# Mutating a nanobody against a DUF4279 protein

The target is a DUF4279 domain-containing protein from Amycolatopsis, possibly a single domain of it.

Target sequence: MGEIDYRTQGSWAKVSLRVPLGALSLEQVERIVGRPTDLDGRGRPSDHWWIVDFYGKEGESLERQLDLLAEMICTYREGLIEVGRQADGINVFIGWEPRRGQDSVGFDANLISSLAEIGGRIILDIMTDDCDHDCESIS

Starting nanobody, numbered sequentially along the chain: QVQLVESGGGLVQAGDSLRLSCAASGRTGRLVDMGWFRQAPGKERERVASIDIFGGFTDYADSVKGRFTISRDNAKRTLYLQMNTLKPEDTAVYYCAAEDFWDEFYWGQGTQVTVSS

In silico complex, binder last:
Amino acid sequence: MGEIDYRTQGSWAKVSLRVPLGALSLEQVERIVGRPTDLDGRGRPSDHWWIVDFYGKEGESLERQLDLLAEMICTYREGLIEVGRQADGINVFIGWEPRRGQDSVGFDANLISSLAEIGGRIILDIMTDDCDHDCESIS
Amino acid sequence: QVQLVESGGGLVQAGDSLRLSCAASGRTGRLVDMGWFRQAPGKERERVASIDIFGGFTDYADSVKGRFTISRDNAKRTLYLQMNTLKPEDTAVYYCAAEDFWDEFYWGQGTQVTVSS
Repeated sequence: MGEIDYRTQGSWAKVSLRVPLGALSLEQVERIVGRPTDLDGRGRPSDHWWIVDFYGKEGESLERQLDLLAEMICTYREGLIEVGRQADGINVFIGWEPRRGQDSVGFDANLISSLAEIGGRIILDIMTDDCDHDCESIS
Repeated sequence: QVQLVESGGGLVQAGDSLRLSCAASGRTGRLVDMGWFRQAPGKERERVASIDIFGGFTDYADSVKGRFTISRDNAKRTLYLQMNTLKPEDTAVYYCAAEDFWDEFYWGQGTQVTVSS
């Protein structure tokens, strides 16, 4: 019951802020922003990112993760503006499994303005129930 | 619920080229990062190259930089590794790997690449 309750009690989402490494090394991004990466990605494909993860230990709601994102951008504003100029981009990754029937997400003006200032974009991946290629689906 | 299947491995001579492919199937729309890793006998698995889905950003291990090229074709759901100027030190099992938005990650079963001197 936990997997259904976990998924259907509200929107399930993971939000992260990501800077691709290459133009800047991990050490350079960490120094400029003033914050270490949350995942170093050793043994994973993601080890070419500097990442801040907002999901937390308890699975914060999408709305709260967006609030934490806004707070983080405010805290590291100067460094994020500078990274936005030098790196190959700043990306907000949102994996979202909405409630069945109807669900919504809002982005307030403060967050939108903050993202524009650092040159960030939102990448939203929405998971639906209708997966034609999931042969292992319990359906 | 992503399956990764590598192909294109084999036995080649030093100086030859080889192209690895990795077909992704299942709920591949959730994938963000993909990469190639390799493991030689008696050594730990190491990252060879990584690529993101949206920025075209690529990164390479120092030992392969300039010789290997990672690419992906999202329409075909396929990841590639072009390996040029192969050396005996490149001998390893090569694994395709992918990571999704939920920090789940997936491995293929691997394909053997053997480079004889």

All structures and binding outcomes here were computed, and none was measured.

## 1. Asp52→Thr/Phe54→Lys/Ala97→Val

This variant had reduced predicted binding relative to the starting design, which remained the best design so far. In the starting nanobody, Asp52 and Phe54 in CDR2 lay against the target's Trp49 and its Phe93/Ile123 patch, respectively, while Ala97 in CDR3 touched target Pro45. The variant could not be placed reliably, so its contacts offered no explanation, and no single mutation could be blamed.

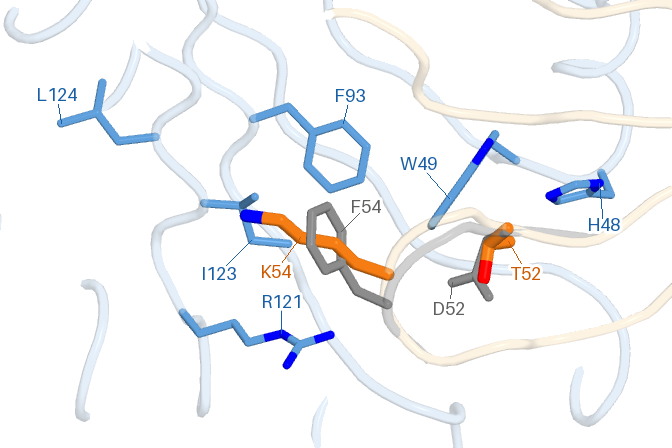
Phe54→Lys and Asp52→Thr, laid onto the earlier pose near target Trp49, Phe93 and Ile123, with old side chains gray, new ones orange and target residues blue. Each close-up shows one of several predicted models, with close polar atoms joined by dashes; the text follows the consensus of the predictions, so the two can differ.

## 2. Phe54→Leu

Predicted binding was essentially unchanged, and Phe54 stayed. Leucine kept the contact with target Ile123, gave up Phe93 and reached Asp125. An aromatic ring therefore seemed dispensable at this CDR2 position when another hydrophobic side chain took its place.

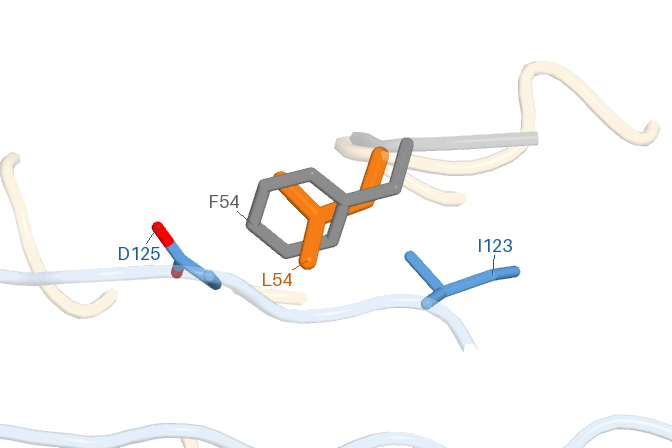
Phe54→Leu beside target Ile123 and Asp125, with the old binder laid onto the new pose.

## 3. Phe101→Tyr

Phe101→Tyr greatly improved predicted binding and gave a new best design so far. In CDR3, the phenylalanine had rested on target Phe93, Gly95 and Asp125. Tyrosine kept the last two, added Trp12 and Lys14, and formed a hydrogen bond to Asp125 and another, through its backbone, to Lys14. The added hydroxyl probably suited a site where a carboxylate bordered a surface fit for a ring.

Elsewhere, binder Asp52 picked up target Phe93, while binder Asp33 lost its packing on target Trp49 and binder Asp103 lost its salt bridge to target Lys14.

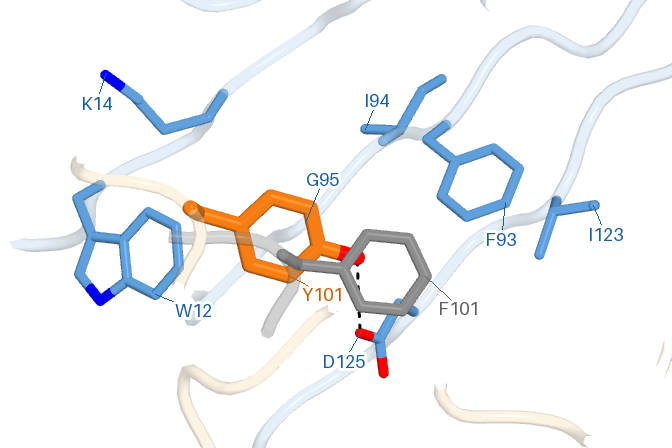
Phe101→Tyr among target Trp12, Lys14, Phe93, Gly95 and Asp125.

## 4. Phe57→Asn

With this CDR2 mutation, predicted binding was sharply reduced, and the Tyr101 design was retained. Phe57 had covered target Pro20, His48 and Trp49, a ring-rich surface that a small amide would cover less well. That lost packing may have mattered in this background, but the variant had no dependable pose in which to check it.

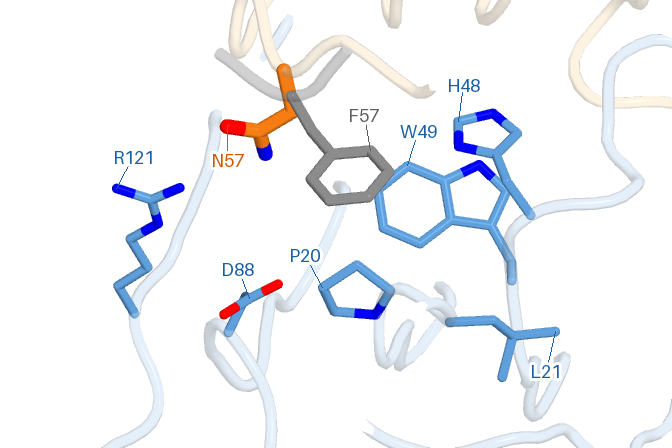
Phe57→Asn laid onto the earlier pose, near target Pro20, His48 and Trp49.

## 5. Val32→Trp

Tryptophan at this CDR1 position reduced predicted binding and was dropped. Valine had sat against target Phe93, whereas the much larger indole lay on Arg18. Binder Asp33 lost its hydrogen bond to target His48, and binder Asp52 and Tyr101 lost packing on target Phe93 and Asp125, respectively. The extra bulk seemed to unsettle its neighbors, at a cost not repaid by new links from binder Ser50 to target Pro45 and binder Asp103 to target Arg42.

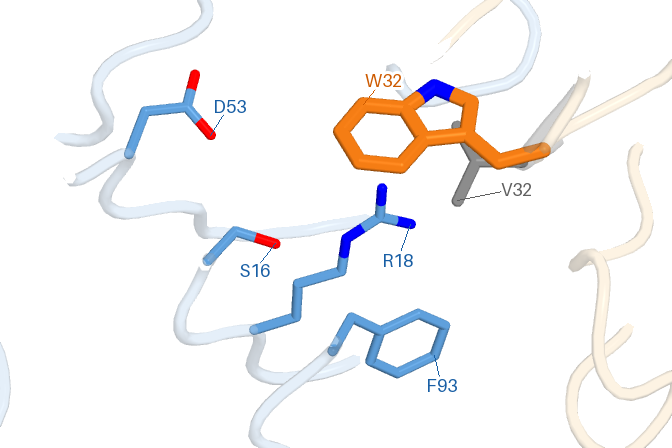
Val32→Trp with target Arg18 and Phe93.

## 6. Asp33→Tyr/Tyr101→Met/Glu104→Asp

Together these mutations strongly reduced predicted binding, and none was kept. In CDR1, Asp33 had formed a salt bridge with target Arg18 and hydrogen bonds to His48 and Trp49. Tyrosine packed more widely and hydrogen-bonded to Arg18, but lost the charge pairing and both earlier hydrogen bonds.

In CDR3, Met101 retained only target Gly95 and the backbone bond to Lys14. Binder Glu104 had merely grazed target Arg44, and aspartate found no steady partner. The pose also shifted. The losses at positions 33 and 101 were both plausible causes, but this variant could not separate them.

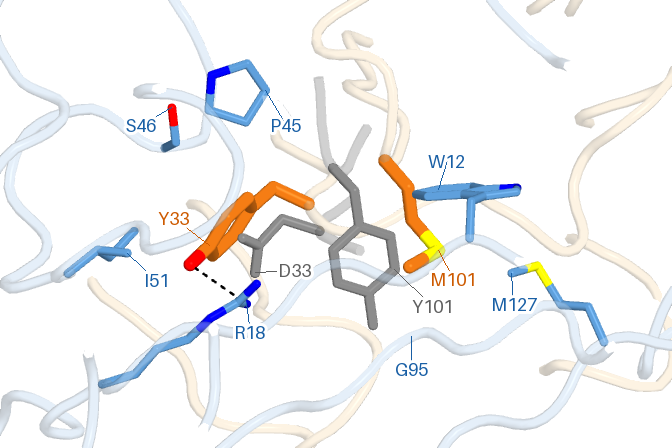
Tyr101→Met and Asp33→Tyr with target Trp12, Arg18, Pro45, Ser46 and Gly95.

## 7. Tyr101→Asp

Predicted binding was heavily reduced, so Tyr101 stayed. No trustworthy pose emerged, leaving only a chemical inference. Aspartate lacked the ring that had spanned target Trp12, Lys14 and Gly95, and it would have brought a negative charge toward target Asp125 in place of a hydrogen-bond donor.

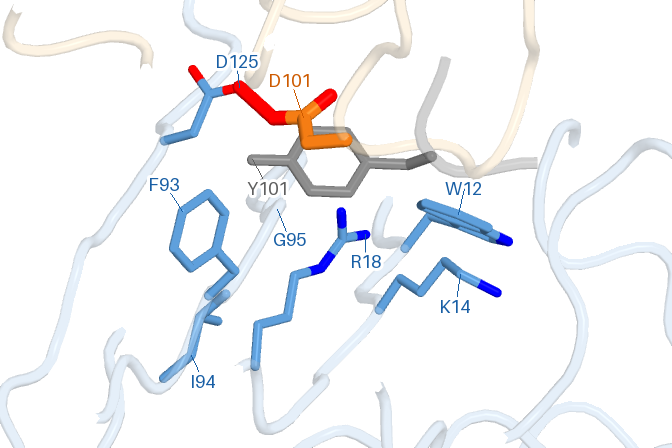
Tyr101→Asp with target Trp12, Lys14, Gly95 and Asp125.

## 8. Asp103→His

This mutation improved predicted binding and joined Tyr101 in the best design so far. The binder's Asp103, in CDR3, had sat close to the target's Asp53, where the like charges would be expected to repel. Histidine hydrogen-bonded to that aspartate, packed against target Leu39 and preserved the backbone bond to Arg44. Exchanging repulsion for a compatible partner was the likely benefit. Binder Ser50 also gained a hydrogen bond to the backbone of target Pro45, while binder Trp102 left target Tyr55.

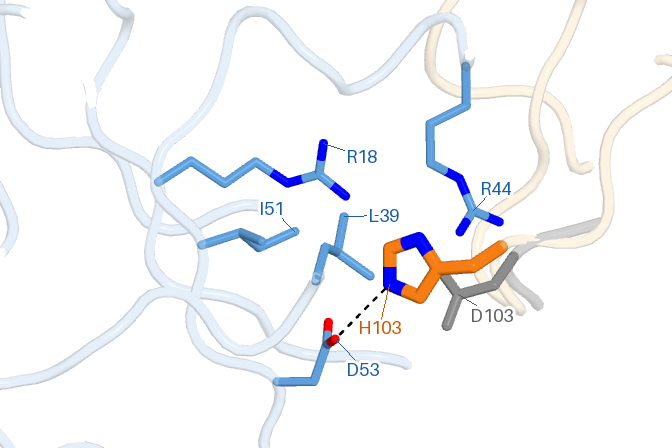
Asp103→His with target Leu39, Arg44 and Asp53.

## 9. Gly35→Glu

Glutamate here reduced predicted binding by a wide margin and was not adopted. Gly35, in CDR1, had only brushed target Pro45, and glutamate made similarly faint contact with Ser46 and His48. However, the pose moved, and binder Asp33 lost its salt bridge to target Arg18 and its packing on Pro45 and Ser46. Glycine's value probably lay in leaving room for this target loop.

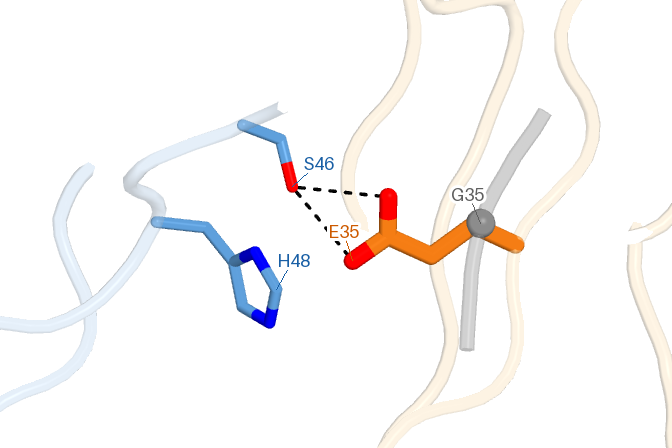
Gly35→Glu beside target Ser46 and His48.

## 10. Phe57→Asn

In the design carrying His103, Phe57→Asn left predicted binding about unchanged, and Phe57 was retained. The ring had touched target Pro20, Trp49 and Asn91, while asparagine reached only Trp49. The same mutation had been very costly in variant 4. His103 may have made the interface less reliant on this ring, although the contacts did not show how.

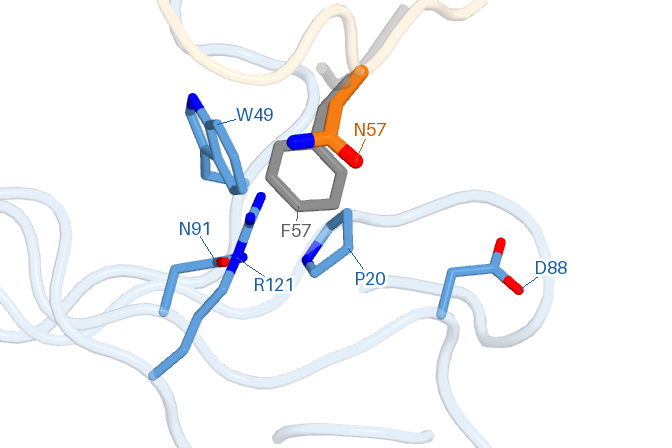
Phe57→Asn with target Pro20, Trp49 and Asn91.

## 11. Phe54→Met

Predicted binding was again about unchanged, and the best design so far stood. Phenylalanine had contacted target Phe93, Ile123 and Asp125, but methionine kept only Ile123. As with leucine, a hydrophobic contact with that isoleucine appeared to be enough.

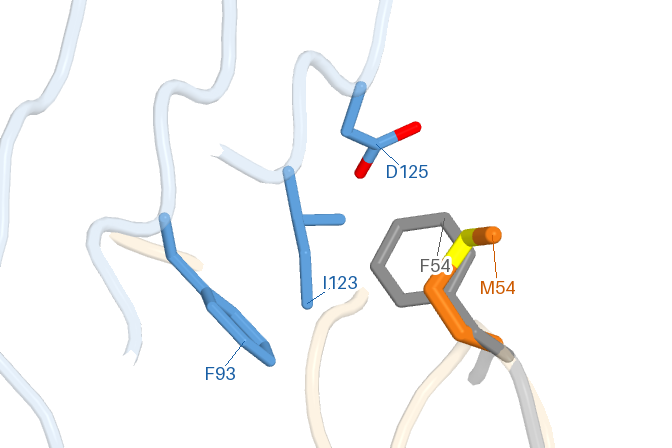
Phe54→Met with target Phe93, Ile123 and Asp125.

## 12. His103→Tyr

His103→Tyr reduced predicted binding, so histidine remained. Tyrosine still hydrogen-bonded to target Asp53 and packed on it and Asp40, but it lost Leu39 and the backbone bond to Arg44. Binder Glu99 stopped packing on target Arg44, and binder Ser50 lost its bond to target Pro45, although binder Phe57 gained target Asp88. Bonding to Asp53 was apparently not sufficient, and the larger ring may have loosened the grip on the target's Arg44 loop.

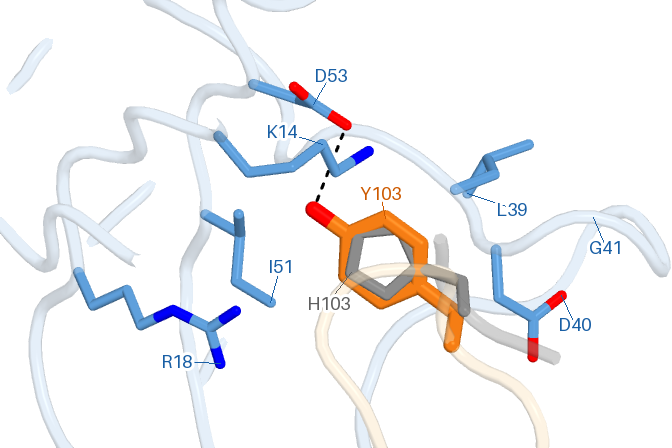
His103→Tyr with target Leu39, Asp40 and Asp53.

## 13. Phe105→Tyr

Adding a hydroxyl at this CDR3 position left predicted binding effectively unchanged, and the mutation was not carried forward. Both rings lay against target Arg44, and binder Ser50 lost its hydrogen bond to the backbone of target Pro45. Unlike at position 101, the hydroxyl found no partner on the target, which may explain why it brought no gain.

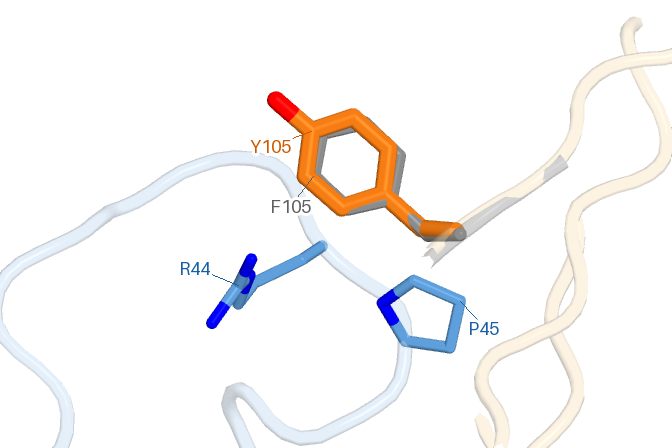
Phe105→Tyr beside target Arg44 and Pro45.

## 14. Ile53→Lys/Phe57→Asn/Phe105→Val

Predicted binding was improved, and all three mutations entered the best design so far. In CDR2, binder Ile53 had scarcely reached target Asp125, whereas lysine packed against it and formed a salt bridge. Binder Asn57 again kept only target Trp49. Binder Val105 held on to target Arg44 and added Pro45, while binder Ser50 lost its bond to Pro45 and its packing on His48.

Phe57→Asn alone had been neutral in this background, which pointed toward the new charge pair or the valine's fit. Neither was tested alone, so the credit remained with the combination.

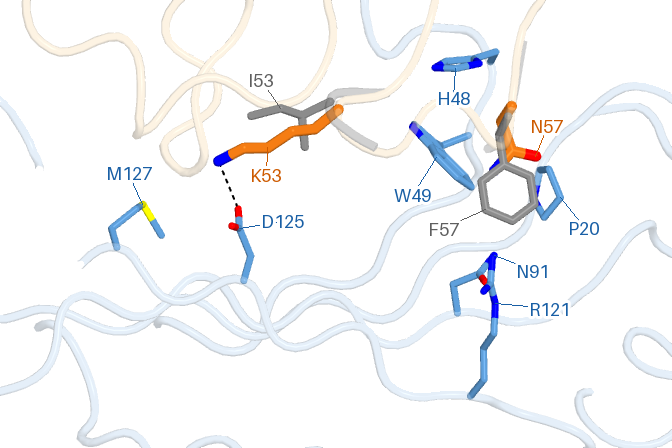
Phe57→Asn and Ile53→Lys with target Pro20, Trp49, Asn91 and Asp125.

## 15. Tyr101→Met

Methionine greatly reduced predicted binding, and Tyr101 was kept. It touched target Gly95 and made a backbone hydrogen bond to Lys14, but lost the packing on Trp12 and Lys14 and the hydrogen bond to Asp125. Binder Asp33, Asp52 and Val105 also lost contacts, and new ones from binder Arg47 and Ser50 did not compensate. Seen alongside phenylalanine and aspartate, this suggested that the site favored both a ring and a hydrogen-bond donor.

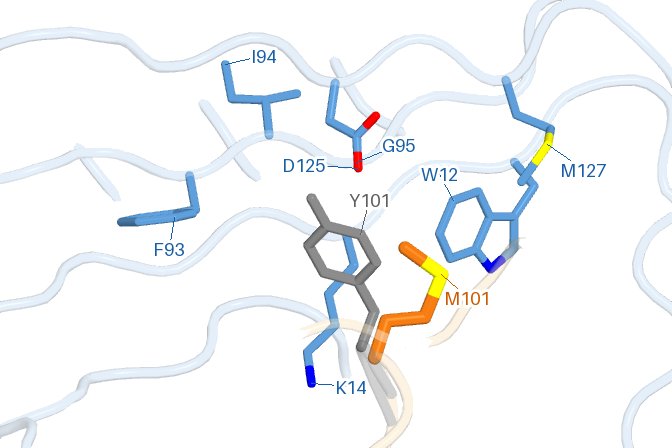
Tyr101→Met with target Trp12, Lys14, Gly95 and Asp125.

## 16. Ser50→Asn

This CDR2 mutation left predicted binding roughly unchanged and was not retained. Serine had only skimmed target Pro45 and His48. Asparagine hydrogen-bonded to the Pro45 backbone and packed on His48, yet brought no clear benefit. That bond had come and gone in earlier variants without tracking their outcomes, so it probably contributed little.

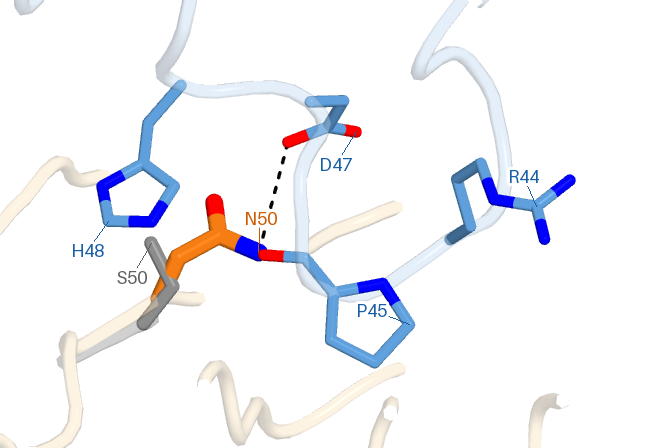
Ser50→Asn beside target Pro45 and His48.

## The best design and what the target favors

Variant 14 was the best overall, carrying Ile53→Lys/Phe57→Asn/Phe101→Tyr/Asp103→His/Phe105→Val. Its predicted binding was greatly improved over the start, and its interface was modelled with confidence.

Final nanobody: QVQLVESGGGLVQAGDSLRLSCAASGRTGRLVDMGWFRQAPGKERERVASIDKFGGNTDYADSVKGRFTISRDNAKRTLYLQMNTLKPEDTAVYYCAAEDYWHEVYWGQGTQVTVSS

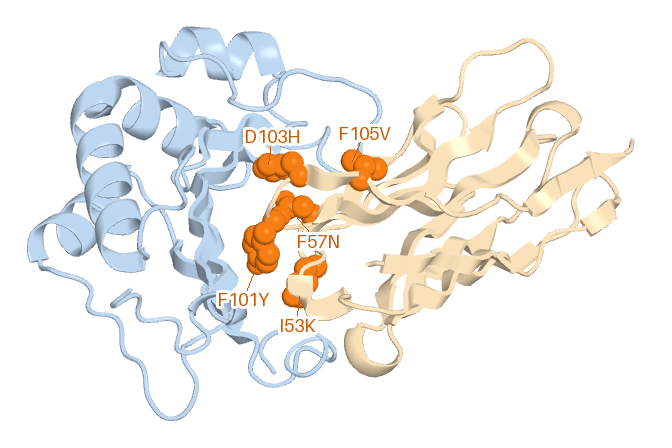
The whole final complex, with the target pale blue, the binder pale orange and side chains that differ from the start as orange spheres.

The predictions most clearly favored tyrosine at binder position 101, with its ring against target Trp12, Lys14 and Gly95 and a hydrogen bond to Asp125. At binder position 103 they favored histidine, a compact partner for target Asp53 that also reached Leu39. Lysine at 53, paired with target Asp125, and valine at 105 were supported only as part of a combination.

The modelled interface also rested on binder Asp33, paired with target Arg18 and bonded to His48 and Trp49, and on binder Phe37 and Glu99 holding the target's Arg44–Pro45 loop. Binder Arg27 and Arg30 met the target's acidic Asp132, Glu97 and Asp130. None of these binder residues was mutated alone. Binder position 54 accepted several hydrophobic side chains against target Ile123, positions 50 and 105 tolerated the substitutions tried, and the need for a ring at 57 depended on the background.

The predictions argued against a bulky tryptophan at binder position 32, glutamate in the space left by Gly35, an acid or the larger tyrosine at 103, and giving up either the ring or the hydroxyl of Tyr101.